# Shaping a minibinder against a YopX domain protein

The target was a YopX domain-containing protein from Bacillota, possibly a single domain of the full protein.

Target sequence: MKPKKGMYVRFKGNNGTQYIGKIVNINEFRELFFKYAVQVNWCDDYVFIGDHKIVSKPSFNLIDLIEVGDYVNGQQVKQISKGDGYYYLFNDCYDGITLHIIAGKDVDGYTKPIESIVTKEQFETMKYVVERDK

Starting binder, 82 residues in three helices: MSDDRDDRDRRREARFARAQGYMRVIEKLFKENGLTREEQLEISDEADRELVRRNPNYKVNTAKDFPIYFELFLELIDERLR

The target's site combined aromatic side chains (Tyr19, Phe33, Phe34, Trp42, Tyr46, Phe48) with polar loop residues, including Asn14, Asp44 and Asp45. All structures were computed, and every effect reflects a model's rating of the interface, not a measurement.

Each candidate was made from the parent sequence, the best design so far. Residues below are the binder's unless assigned to the target.

## 1. Arg12→Lys/Met23→Ile/Asp45→Glu

Arg12 formed a salt bridge with target Asp44, Met23 lay against target Phe34 and Phe48, and Asp45 grazed target His52. Here's the takeaway: predicted binding improved, and this became the parent sequence.

Lys12 hydrogen-bonded to target Gln39, Ile23 kept both aromatic partners, and Glu45 made no lasting contact. The new bond or the branched isoleucine may have helped.

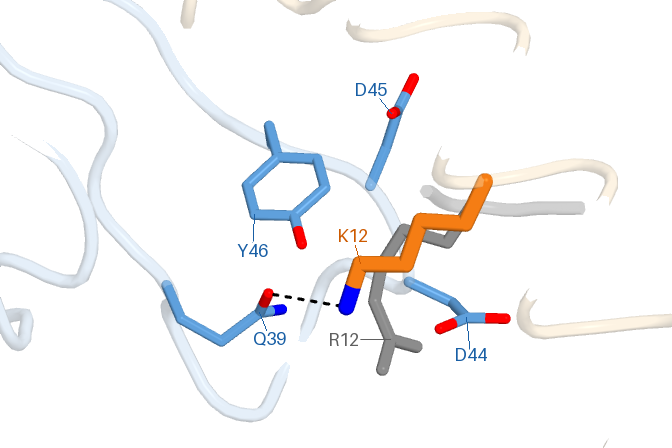
Arg12→Lys beside target Gln39, Asp44, Asp45 and Tyr46, with the old side chain gray, the new orange and the target blue. Dashes in these pictures mark polar contacts in a single prediction; the text goes by what most predictions agree on, which may be fewer bonds.

## 2. Ala19→Gly/Asp48→Gln/Tyr58→Pro

Ala19 touched target Phe48, Asp48 paired with target Lys53, and Tyr58 brushed target Asn14. The prediction for this trio: a worse binder.

Gln48 hydrogen-bonded to target Asn14 but gave up the salt bridge, and Gly19 lost its contact. Either loss could have mattered, as could glycine's tendency to loosen helices.

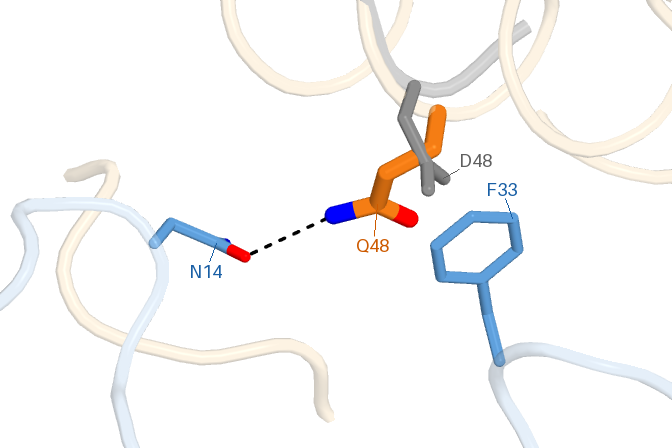
Asp48→Gln near target Asn14 and Phe33, with the old binder overlaid on the new pose.

## 3. Phe16→Met/Leu41→Tyr

In helix 1, Phe16 rested against target Asn25, Ala37, Tyr46 and Phe48; in helix 2, Leu41 met target Phe33 and His52. Taken together, the mutations appeared to disfavor modelled binding.

Met16 lost target Asn25, while Tyr41 kept both partners. So small a change in contacts did not clearly explain the decline.

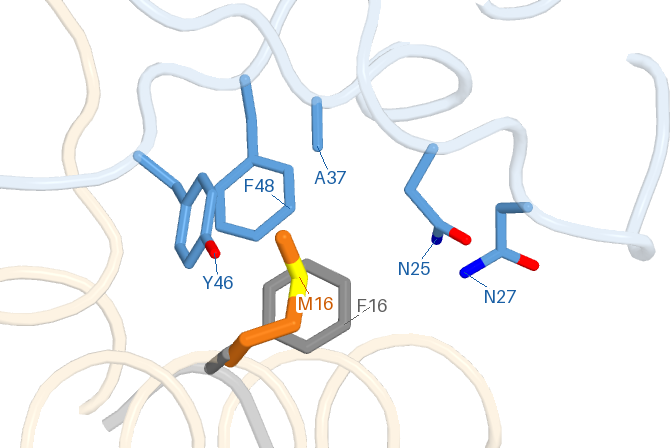
Phe16→Met among target Asn25, Ala37, Tyr46 and Phe48.

## 4. Gln40→Phe/Val60→Pro/Phe66→Met

Gln40 touched target Phe33, the loop residue Val60 nestled among target Tyr19, Trp42 and Val47, and Phe66 met target Phe34 and Phe48. The takeaway: predicted binding deteriorated sharply.

The binder could not be placed reliably, leaving no contacts to interpret. Proline may have distorted a loop whose residues 59 and 61 made backbone hydrogen bonds to the target.

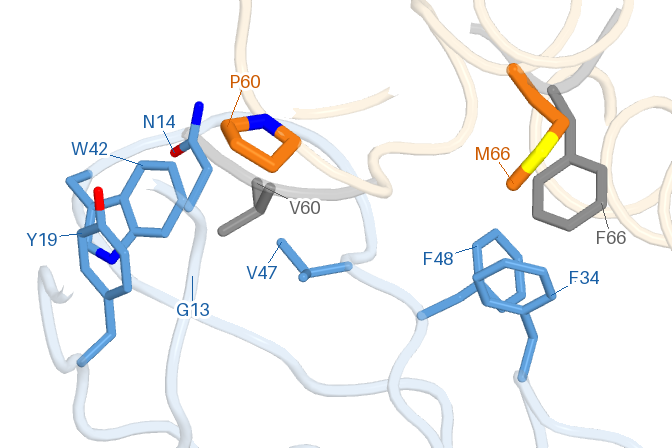
Val60→Pro/Phe66→Met with target Tyr19, Phe34, Trp42, Val47 and Phe48.

## 5. Lys59→Trp/Ala63→Phe/Lys64→Val

The backbones of Lys59, Ala63 and Lys64 hydrogen-bonded to target Asn14, Tyr46 and Asp45, respectively. The computed verdict: a worse binder.

Trp59 kept its bond, but those at 63 and 64 disappeared. Bulk at the start of helix 3 may have prevented the close approach that backbone bonds need.

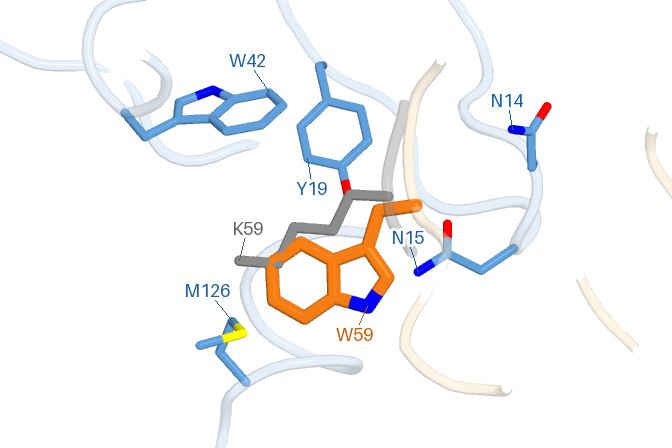
Lys59→Trp near target Asn14, Asn15, Tyr19 and Trp42.

## 6. Phe16→Ser/Ile23→Met/Arg37→Asp

Phe16 covered the patch around target Tyr46, Ile23 met target Phe34 and Phe48, and Arg37 touched target Leu32. As a set, the mutations appeared binding-neutral in the model, and the parent sequence stayed.

Ser16 retained only target Tyr46, Met23 kept both partners, and Asp37 disengaged. Ala63 gained target Phe48, but why losing the Phe16 ring was tolerated remained unclear.

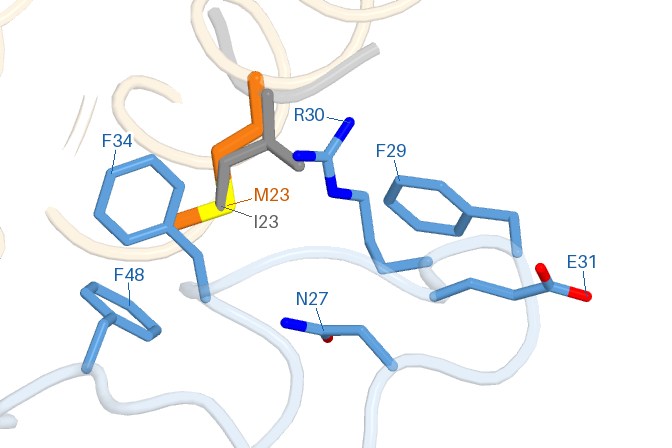
Ile23→Met beside target Phe29, Glu31, Phe34 and Phe48.

## 7. Phe66→Lys/Phe73→His

These helix 3 rings together contacted target Phe33, Phe34 and Phe48. Here the takeaway was a steep fall in predicted binding.

No dependable bound arrangement emerged. Charged and polar replacements probably suited this oily patch poorly, and might also have unsettled the binder's core.

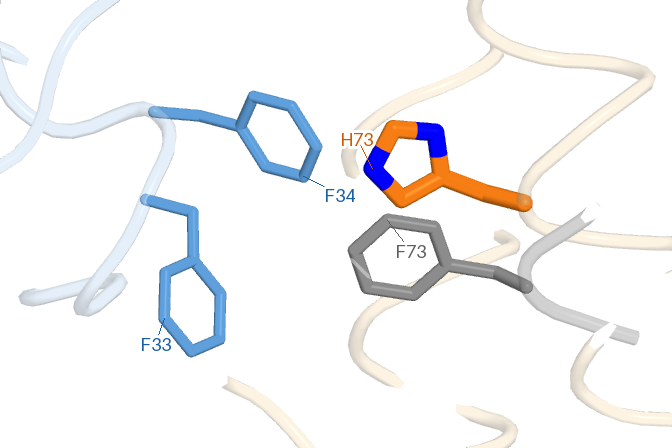
Phe73→His with target Phe33 and Phe34.

## 8. Arg24→Leu/Leu41→Asn/Lys64→Ile

Arg24 had no stable partner, Leu41 met target Phe33 and His52, and the Lys64 backbone bonded to target Asp45. The prediction: a much worse binder.

Leu24 reached target Arg30, but Asn41 lost target His52, and the backbone bonds at 63 and 64 vanished. As in candidate 5, a β-branched residue at 64 may have disturbed the start of the helix.

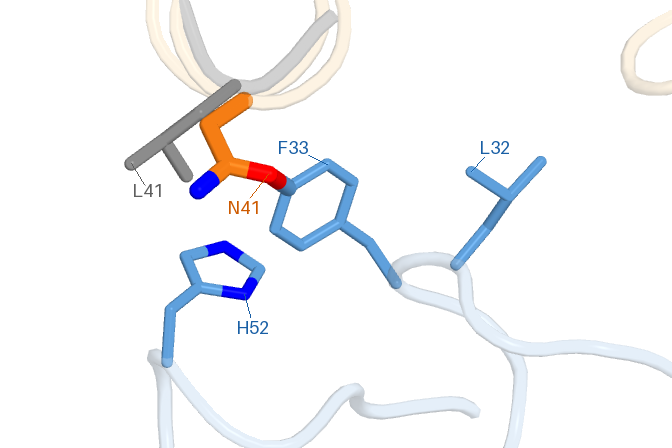
Leu41→Asn near target Leu32, Phe33 and His52.

## 9. Ser44→His/Lys64→Arg

Ser44, in helix 2, touched target Phe33, while Lys64 held target Asp45 through its backbone. Taken as a pair, the mutations appeared to favor predicted binding, and both were carried forward.

His44 contacted target Phe33 and Phe34, Arg64 preserved the backbone bond, and the Tyr58 backbone gained one to target Asn14. The histidine ring plausibly filled space that serine had left open.

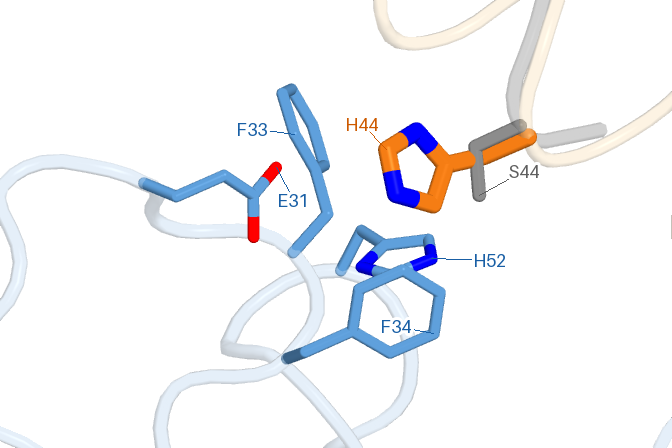
Ser44→His beside target Glu31, Phe33, Phe34 and His52.

## 10. Lys12→Gln/Ile23→Asn/Lys59→Arg

Lys12 now paired with target Asp44, Ile23 touched target Glu31, Phe34 and Phe48, and Lys59 shared a backbone bond with target Asn14. The takeaway: computed binding deteriorated greatly.

Arg59 kept its bond, but Gln12 lost the salt bridge, Asn23 lost target Phe48, and Glu13 released target Tyr46. New hydrogen bonds to the target backbone apparently could not replace charge pairing and hydrophobic contact.

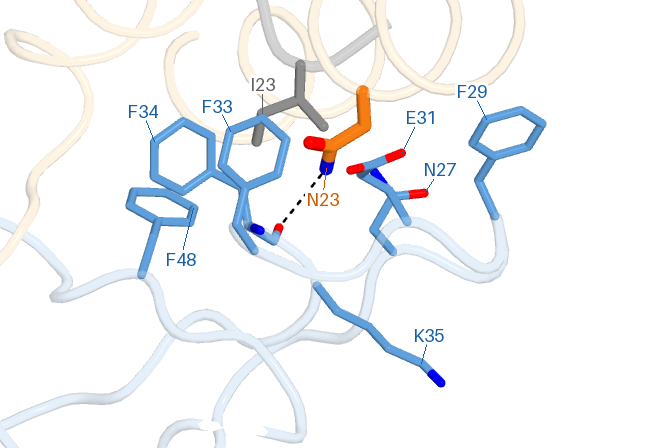
Ile23→Asn among target Phe29, Glu31, Phe34 and Phe48.

## 11. Phe16→Tyr/His44→Tyr

Phe16 sat among target Asn25, Ala37, Tyr46 and Phe48, and His44 against target Phe33 and Phe34. Two tyrosines: a worse binder, by prediction.

Tyr16 lost target Asn25, while Tyr44 added target His52 and Lys53. The larger side chains may have fitted less comfortably despite that extra reach.

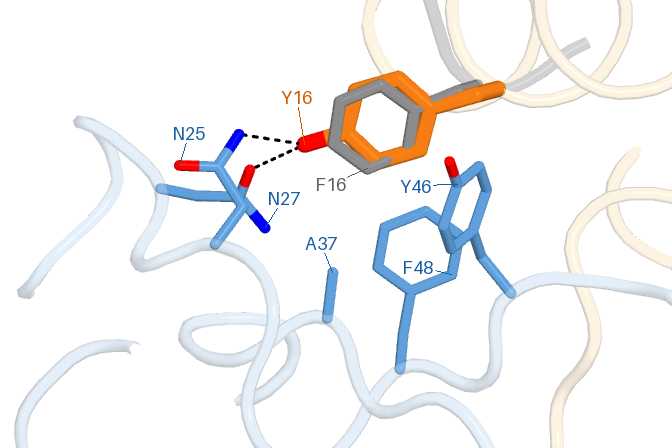
Phe16→Tyr with target Asn25, Ala37, Tyr46 and Phe48.

## 12. His44→Gln/Asp48→Tyr

His44 leaned on target Phe33 and Phe34, and Asp48 paired with target Lys53. Together, these mutations appeared to disfavor binding in the model.

Gln44 touched only target Glu31; Tyr48 bonded to target Asn14 and reached target Phe33. As in candidate 2, those gains may not have repaid the lost salt bridge, though the histidine's packing was gone too.

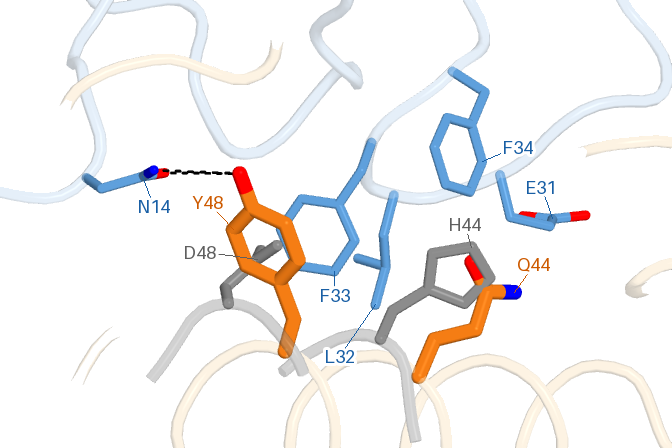
His44→Gln/Asp48→Tyr near target Asn14, Glu31, Phe33 and Phe34, with the old binder superimposed on the new pose.

## 13. Phe30→Arg/Asp48→Lys/Thr62→Gln

Phe30 grazed target Glu31, Asp48 engaged target Asn14 and Lys53, and Thr62 touched target Asp45. The upshot: predicted binding dropped steeply.

Arg30 formed a salt bridge with target Glu31 and Gln62 added target Cys43, but Lys48 put positive charge beside target Lys53. Turning attraction into repulsion was a likely contributor.

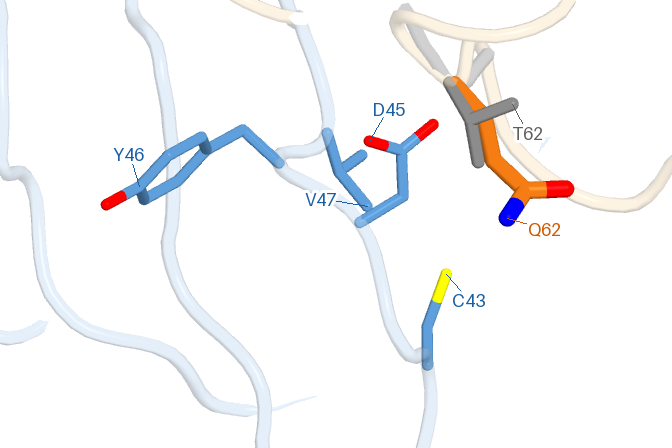
Thr62→Gln beside target Cys43, Asp45, Tyr46 and Val47.

## 14. Phe16→Leu/Glu27→Arg/Val60→Ala

Phe16 occupied the patch around target Tyr46, Glu27 bonded to the backbone of target Arg30 and Glu31, and Val60 met target Tyr19, Trp42 and Val47. The modelled result: a far worse binder.

Leu16 lost target Asn25 and Ala37, Arg27 lost the hydrogen bonds, and Ala60 reached only target Val47. Since candidate 6 had tolerated serine at 16, the other two mutations seemed likelier causes.

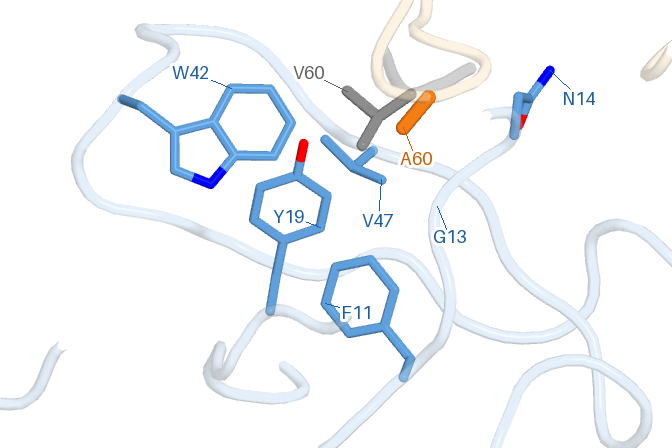
Val60→Ala among target Tyr19, Trp42 and Val47.

## 15. Phe16→Trp/Val60→Met

Phe16 lay by target Tyr46 and Phe48, and Val60 in the pocket of target Tyr19, Trp42 and Val47. In combination, the mutations appeared to disfavor predicted binding strongly.

Both kept their partners, with Trp16 adding target Asn27 and Met60 adding target Phe11 and Gly13. Crowding was possible, but the contacts alone did not explain the drop.

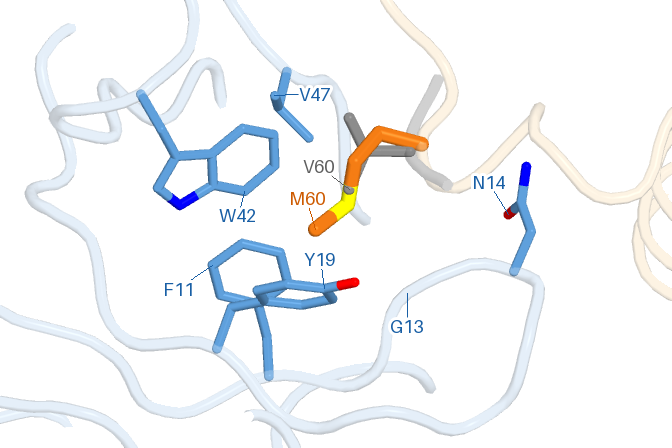
Val60→Met with target Phe11, Gly13, Tyr19, Trp42 and Val47.

## 16. Ile26→Met/Thr62→Ser/Phe66→Met

Ile26 scarcely reached target Phe34, Thr62 touched target Asp45, and Phe66 met target Phe34 and Phe48. The takeaway: predicted binding improved, giving a new parent sequence.

Met26 settled against target Phe34, Met66 kept both partners, Ser62 made only glancing contacts, and Asp48 gained a hydrogen bond to target Asn14. Flexible methionines may have fitted better around the aromatic patch. Met66's presence here suggested that candidate 4 had suffered from its other mutations.

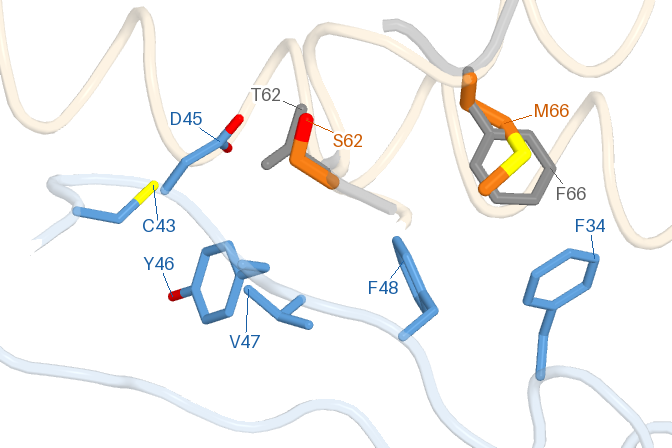
Thr62→Ser/Phe66→Met near target Phe34, Asp45, Tyr46 and Phe48.

## 17. Arg24→Lys/Lys59→Ile

Arg24 rested on target Phe29, and Lys59 shared a backbone bond with target Asn14. The prediction for this pair: a worse binder.

Both interactions survived, and Ile59 added target Tyr19 and Trp42. However, Ile23 lost target Phe29, Glu27 lost target Glu31, and Asp48 lost its bond to target Asn14, suggesting an unfavorable shift in seating.

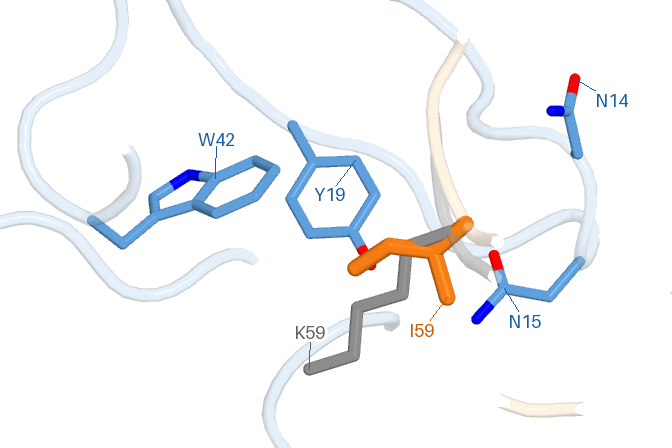
Lys59→Ile beside target Asn14, Asn15, Tyr19 and Trp42.

## What this target wants from a binder

Candidate 16 was best overall, combining the mutations of candidates 1, 9 and 16. Its interface was confidently modelled, and its predicted binding far exceeded the starting design's.

Final sequence: MSDDRDDRDRRKEARFARAQGYIRVMEKLFKENGLTREEQLEIHEEADRELVRRNPNYKVNSARDMPIYFELFLELIDERLR

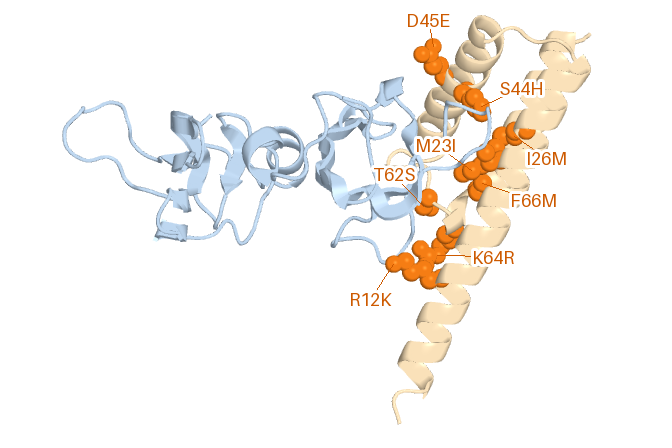
The final complex, with the target pale blue, the binder pale orange and side chains changed from the start as orange spheres.

Because mutations always came in groups, preferences at single positions remain inferences. The predictions favored hydrophobic Ile23, Met26 and Met66 around target Phe34 and Phe48, with a compact histidine ring at 44 against target Phe33 and Phe34. Valine suited position 60 beside target Tyr19, Trp42 and Val47; every candidate replacing it fared far worse. Phenylalanine remained at 16, although one serine combination was tolerated.

The predictions also favored complementary charges: Lys12 and Arg64 facing target Asp44 and Asp45, and Asp48 facing target Lys53. Backbone hydrogen bonds from 59, 61, 63 and 64 ran along the same interface. The computed results argued against positive charge at 48, polar replacements at 23, 66 and 73, bulk at 63 and β-branching at 64, and against enlarging side chains merely to add contacts.